# Side-chain swaps in a minibinder against an oligopeptide ABC transporter ATP-binding protein

The target was an oligopeptide ABC transporter ATP-binding protein from Bacillales.

Target sequence: MLSIDGLSVSLNGRQLINNVTFTVPKGRITSIIGESGSGKSMTVSAILGLLPVHAQASGAISLNDKNLVEMSPKDKVELRKMHFFTIFQDAANSFSPSTKMKHQLFIFTGHKKGHTKMVFFQKMRLILQDLDLTEDIMERYPFELSGGMLQRCMIACALYTEPTLLIADEPTSALDMLIQKDFIELLKKLNDEKGTTILLITHDLDIAVSAAHSVVVMKKGEVVETGLVTDIFETPKNSYTKLLLENHF

Starting binder sequence: LSDEEHYFRRMRAFLEDLRDAIIEVLDDDDDDDLDEDDREDLEDFLEFVERLIDSYSELIREAERERRQ

The predicted pose of the binder on its target:
Amino acid sequence: MLSIDGLSVSLNGRQLINNVTFTVPKGRITSIIGESGSGKSMTVSAILGLLPVHAQASGAISLNDKNLVEMSPKDKVELRKMHFFTIFQDAANSFSPSTKMKHQLFIFTGHKKGHTKMVFFQKMRLILQDLDLTEDIMERYPFELSGGMLQRCMIACALYTEPTLLIADEPTSALDMLIQKDFIELLKKLNDEKGTTILLITHDLDIAVSAAHSVVVMKKGEVVETGLVTDIFETPKNSYTKLLLENHF
Amino acid sequence: LSDEEHYFRRMRAFLEDLRDAIIEVLDDDDDDDLDEDDREDLEDFLEFVERLIDSYSELIREAERERRQ
């Protein structure tokens, strides 16, 4: 379980997020929603240990009873390597166009886990099959694969690495509607079948409604409301949350 | 700190981890699994990743300059 308790971040005396408090329960999909500049991205950057060097953070970020705010830079890098997996807004941007998929997939997964190439090939072949991909994609380059196939490759990496926390950072903002829907179903499959804990960052309310179990609503650097997705979207309590939902339709 | 700057910083960190992993694979003297074609592909991959790290570093510097204005 990831727990954020009283997280505040300032830069040059200016408070950027204030007393951010919420949880990401193990095996659940939690979405952070809010307008651009609401503090969503800064909260994720604090979790990952990637705030600018001049930023001051206080409070607690606890993963499995370890406070990440207090960790050294070296320990934060190791935590990211071993415990986190991040899917960025366009998964295709994560792959080198001039490198065969087998090398990239190995570097992202088997190498990270300390597996031999033989163990990697055996495991990845089965995972790709489960995602409706044939193993022959490993001998191909990214430019020979569709965007949807590349997304499935990124999900395969998440399935392979079994991260303590998967962070999906605006993962659909560059995608057309059909590819968005397919990607959300893949995230739900990862969660339903493997129990992967997911933190989903999105400004798209339709994505949050479709994918999340719980929602964290942020405005101007603060958490204004948290709850089950059904409670937030059906019976919002905060006036900002109501306005956000009304403007969406 | 803009949402774009946060994205750039996260992407750069990902690429730095990737660079380190590629270097570890290339530097393993006992890795007889790498034929010359595979080694060459990984060296090209490393060069690609290093170029991207430089590009994101510049985007971060630009965002920092804009924040100060």

All structures and binding changes were computed predictions, not laboratory measurements.

## 1. M11R and A21G

The M11R/A21G mutant looked like a better predicted binder than the starting design. In the binder's first helix, R11 kept methionine's contact with target F88 and added a hydrogen bond to the backbone of target N93. Position 21 only grazed target I107 and H111 before and after. The new bond was a plausible cause, although neither swap was tested alone. This mutant became the reference.

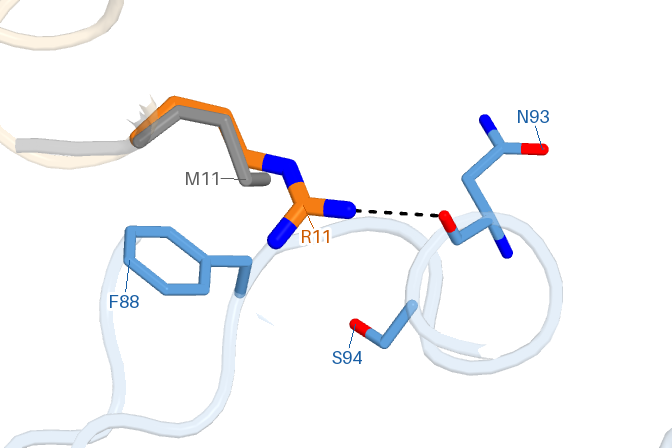
M11R beside target F88, N93 and S94, with the old side chain gray, the new one orange and target residues blue. Each close-up shows one of several predicted models, with close polar atoms joined by dashes; the discussion ignores those that don't recur across predictions.

## 2. D44L

With D44L, the complex was predicted to be about as stable as the reference. Aspartate and leucine at this second-helix position both merely brushed target S98, probably leaving too little contact for the chemistry to matter. The reference stood.

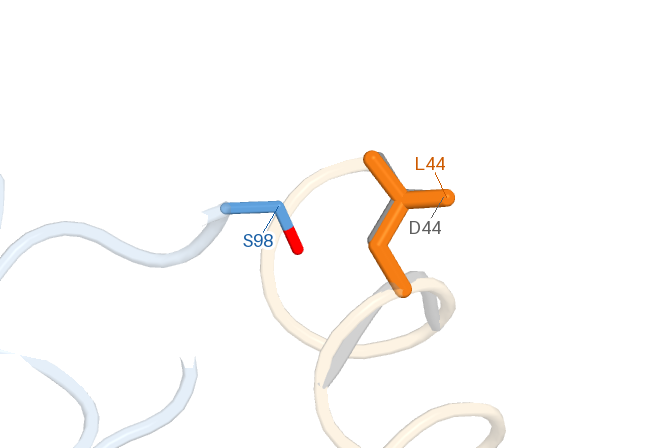
D44L near target S98.

## 3. L34M

Predicted affinity for L34M was essentially unaltered. Methionine, like leucine, made only glancing contact with target K117 from the binder's loop. Binder D31 lost its salt bridge to that lysine without evident cost. The swap was not kept.

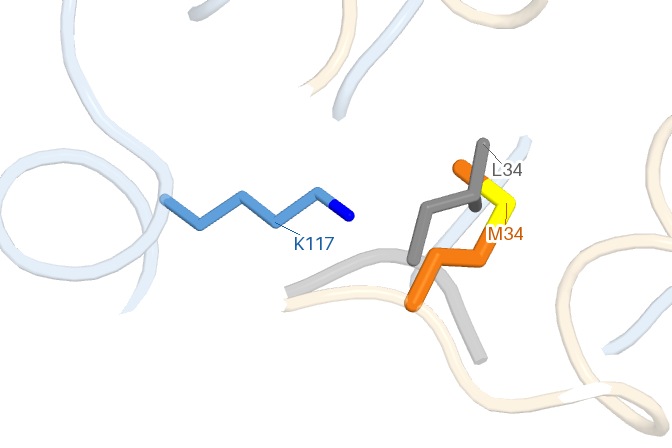
L34M near target K117.

## 4. L34Q and D38L

The L34Q/D38L pair was judged neutral for predicted binding and was set aside. Q34 made no lasting target contact. L38, in the second helix, still touched target H103 but lost aspartate's hydrogen bond to it and the salt bridge to target K102. New contacts from binder D41 to target T99 and H103 may have compensated.

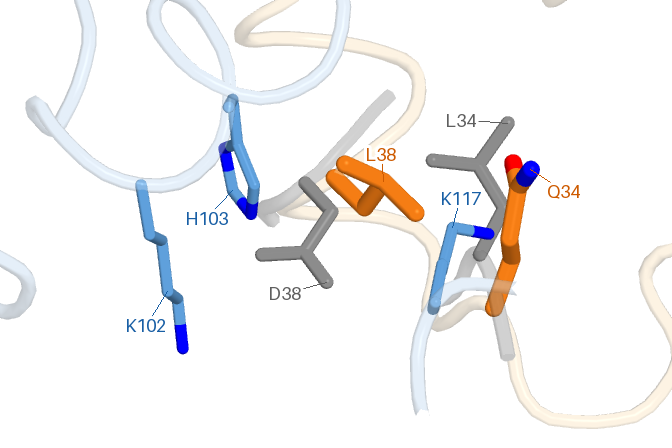
D38L and L34Q with target K102, H103 and K117.

## 5. L34F and D44E

It seemed that L34F with D44E left predicted affinity where it was. The larger F34 rested against target H103 and K117, while E44 lost the faint contact with target S98. Extra packing from the loop brought no net benefit, and neither swap was retained.

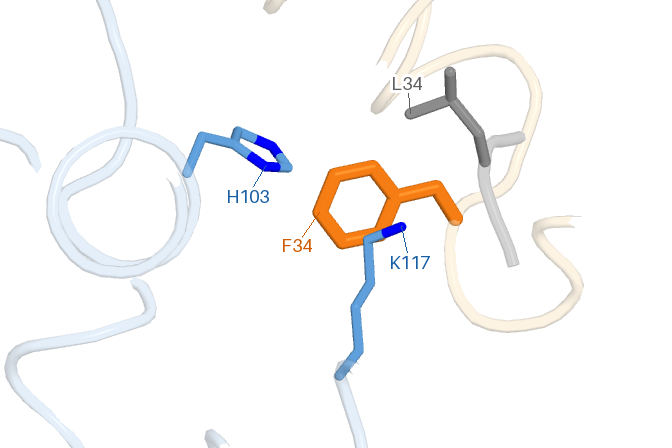
L34F beside target H103 and K117.

## 6. E5Y and E24Q

The E5Y/E24Q mutant appeared to be neither a better nor a worse predicted binder than the reference, which stayed. In the first helix, Y5 lay against target P52, which glutamate had only skimmed, but binder R9 lost that contact and binder H6 lost its hold on target S45. Q24 preserved the hydrogen bond to target H111, so that bond did not appear to need a charge.

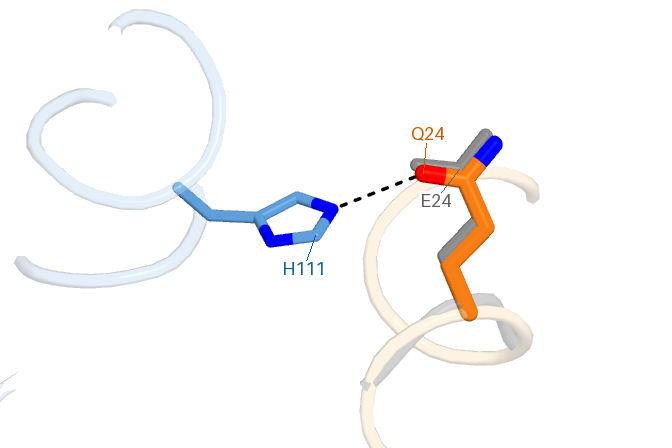
E24Q beside target H111.

## 7. V25L and F45L

Once the binder acquired V25L and F45L, the modelled complex was less stable. L25 added target F106 to valine's contacts with I107 and H111, while binder I22 lost touch with I107. In the second helix, F45 had spanned target S96, T99 and Q104, whereas L45 reached only T99. Losing the broad ring was a likely cause, though not isolated. Both swaps were dropped.

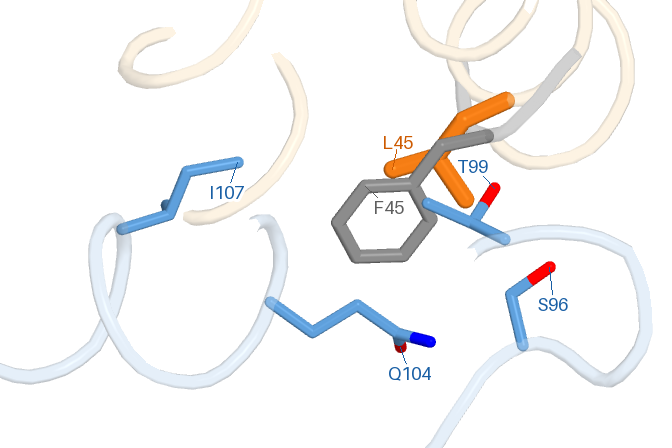
F45L with target S96, T99, Q104 and I107.

## 8. D31E

Predicted affinity was about the same with D31E. The longer glutamate kept the charge at this loop position but lost the salt bridge to target K117. As in mutant 3, that bridge seemed dispensable. The reference was unchanged.

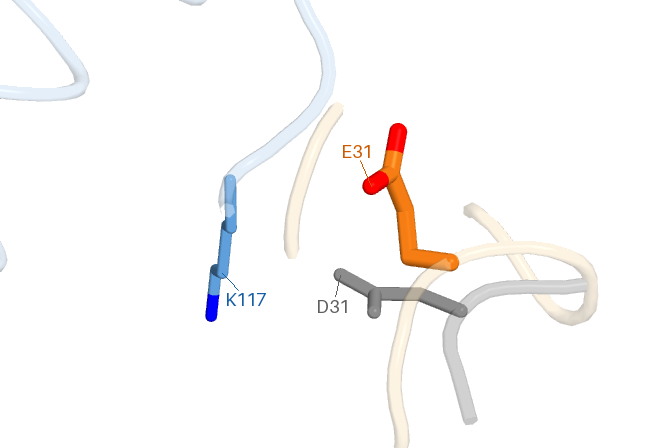
D31E near target K117.

## 9. A13L

A13L counted as a loss for predicted binding and was discarded. Leucine kept alanine's contact with target L50 and reached target R80. Along the same helix, however, binder D3, Y7 and D17 lost packing against target S41, F88 and K81, respectively. The bulkier side chain may have kept the helix from seating closely.

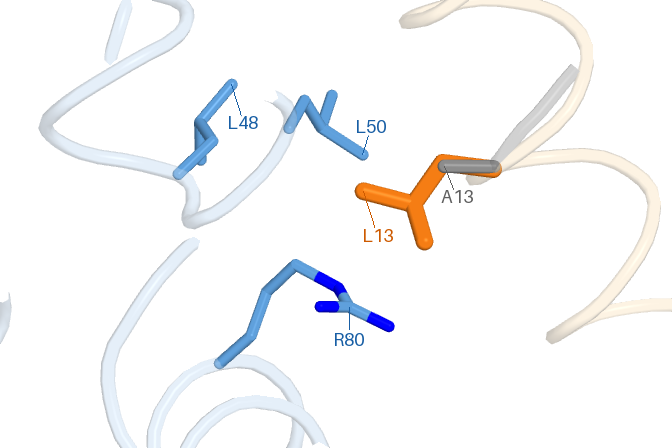
A13L among target L48, L50 and R80.

## 10. D20A

D20A appeared to leave predicted affinity level with the reference. Aspartate had only grazed target K81, and alanine had no stable partner. Binder D17 also lost contact with K81, suggesting that this lysine contributed little. The swap was not adopted.

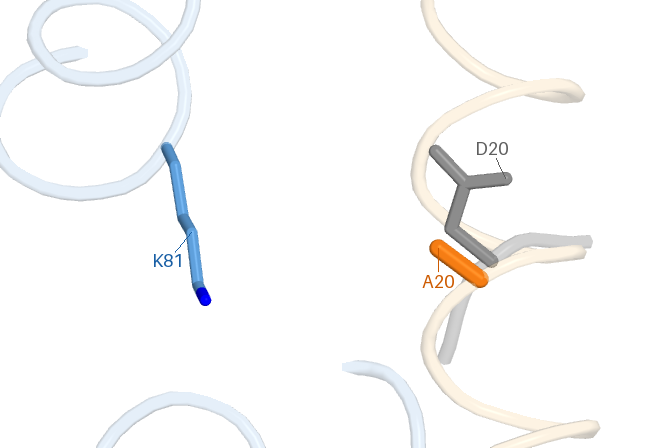
D20A near target K81.

## 11. Y7H and G21M

The Y7H/G21M mutant looked like a worse predicted binder than the reference. Y7 had lain against target F88 and Q89, while the smaller H7 only brushed target D169. M21 added packing against target I107, H111 and K112. Either lost aromatic contact or crowding at position 21 could have been responsible, and neither swap was carried forward.

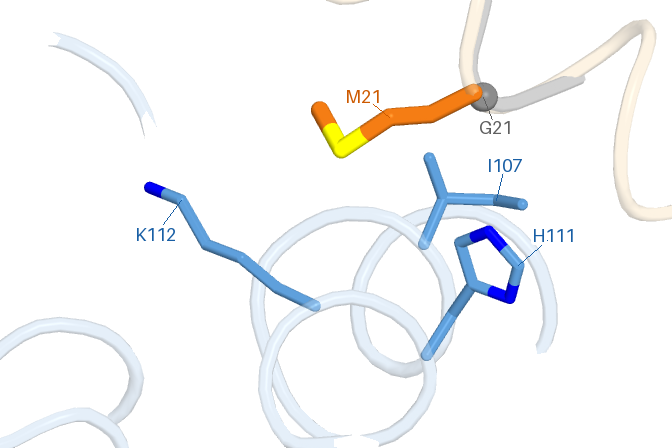
G21M with target I107, H111 and K112.

## 12. R10N and D20G

With R10N and D20G, the complex was expected to be less stable, and the reference was kept. Binder R10 had formed a salt bridge with target D169, hydrogen-bonded to target S45 and the S41 backbone, and lain along target V44, L48, L50 and F88. The short, neutral N10 retained only L50 and F88, and G20 had no lasting contact. Since D20A had been tolerated, losing arginine was the likelier cause, although glycine could also have weakened the helix.

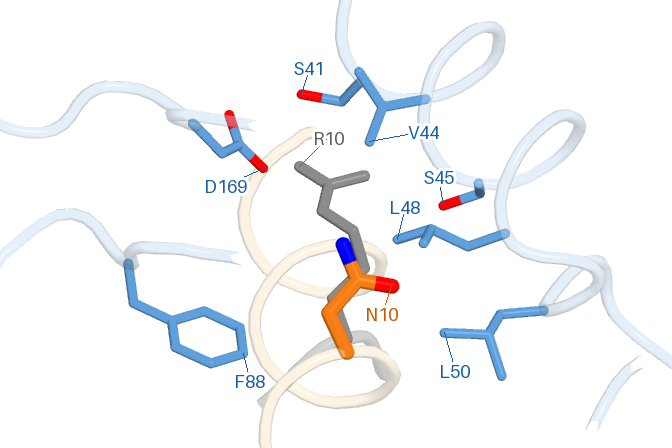
R10N with target S41, V44, S45, L48, L50, F88 and D169.

## 13. H6L

Predicted affinity improved with H6L. Leucine kept histidine's packing against target S41 and M42 but gave up its contact and hydrogen bond with S45. Binder R10 gained a further hydrogen bond to target S41, while binder D3 and R11 lost bonds to target S36 and N93, respectively. A nonpolar side chain may have suited the surface beside M42, but the contacts alone did not explain the gain. This mutant became the reference.

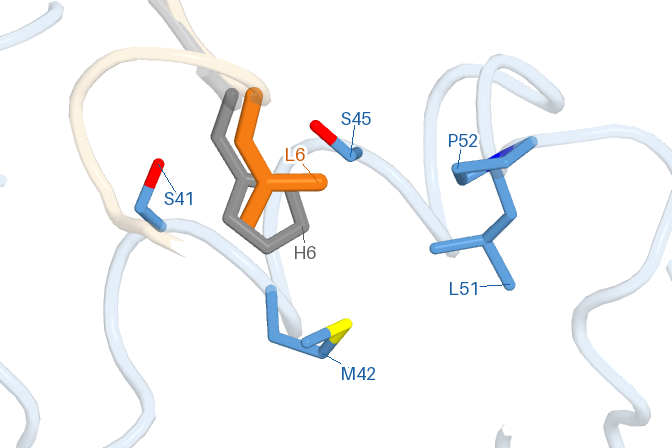
H6L among target S41, M42, S45, L51 and P52.

## 14. L15F and L42Y

Together, L15F and L42Y rated as a win for predicted binding. F15 reached target S94 from the first helix, where leucine had lacked a consistent partner. In the second helix, Y42 kept leucine's contact with target H103, hydrogen-bonded to it and also met target I107. Binder R11 regained its bond to target N93, while binder D38 lost its salt bridge to target K102. The larger rings probably filled space at the interface, though their contributions were not separated. Both entered the reference.

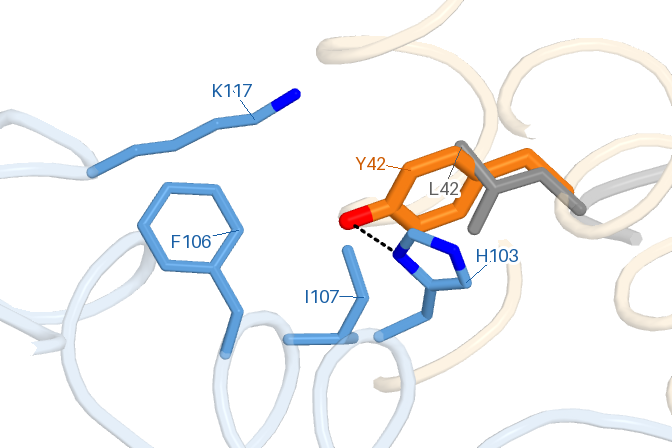
L42Y with target H103, F106, I107 and K117.

## 15. R10F and F14L

It appeared that R10F with F14L left predicted affinity far lower. F10 touched target L50 and F88 but could not replace arginine's hydrogen bonds or its salt bridge to target D169. L14 kept target F88 and lost S94 and F108. As with N10, nonpolar contact seemed a poor substitute for arginine's polar network, and the smaller L14 may have deepened the loss. Both swaps were rejected.

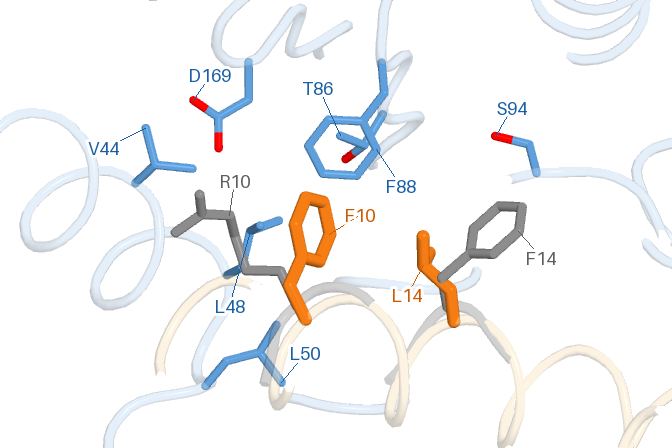
R10F and F14L with target V44, L48, L50, T86, F88, S94 and D169.

## 16. D17M and R67W

The D17M/R67W mutant looked comparable to the reference in predicted binding and did not replace it. M17 touched target K81 as aspartate had, while binder D20 lost a salt bridge to that lysine. Near the binder's C-terminus, W67 kept contact with target L11 and added target N12, without a net gain.

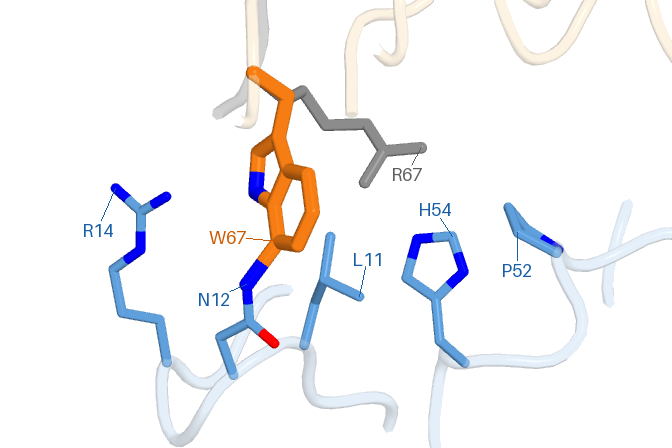
R67W near target L11, N12, R14, P52 and H54.

## 17. L34I and Y42F

Given L34I and Y42F, the modelled complex was as stable as before, so the reference remained. I34, like leucine, only skimmed target K117. F42 lost tyrosine's hydrogen bond to target H103 but kept its packing against H103 and I107, suggesting that the ring mattered more than the hydroxyl.

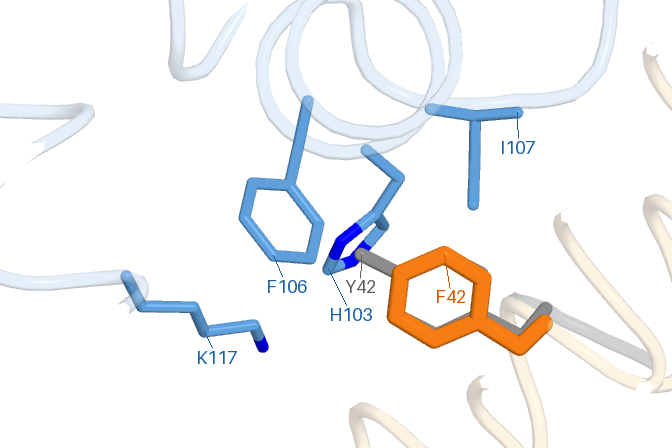
Y42F with target H103, F106, I107 and K117.

## Final design and target preferences

Mutant 14 was the best overall, carrying H6L, M11R, L15F, A21G and L42Y. Its modelled interface was confident, and its predicted binding was far better than that of the starting design.

Final binder sequence: LSDEELYFRRRRAFFEDLRDGIIEVLDDDDDDDLDEDDREDYEDFLEFVERLIDSYSELIREAERERRQ

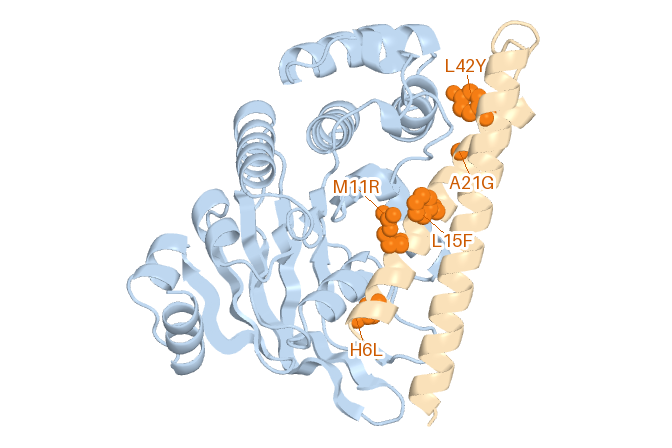
The final complex, with the target pale blue, the binder pale orange and side chains that differ from the start as orange spheres.

The predictions favored arginine at binder position 10, long enough to lie along target L48, L50 and F88 while bonding to S41, S45 and D169. Single swaps supported leucine over histidine at position 6, beside target M42, and alanine over leucine at position 13, against target L50.

Paired swaps, which gave less certain evidence, favored binder R11 near target N93 and aromatic residues along both helices. These were Y7 and F14 against target F88, F15 against S94, tyrosine or phenylalanine at position 42 against H103 and I107, and F45 across S96, T99 and Q104.

The changes to avoid were replacing binder R10, shrinking those aromatic residues and adding bulk at position 13, or possibly at 21 and 25. Swaps at binder positions 31, 34 and 44 made little predicted difference, as did losing salt bridges to target K81, K102 and K117.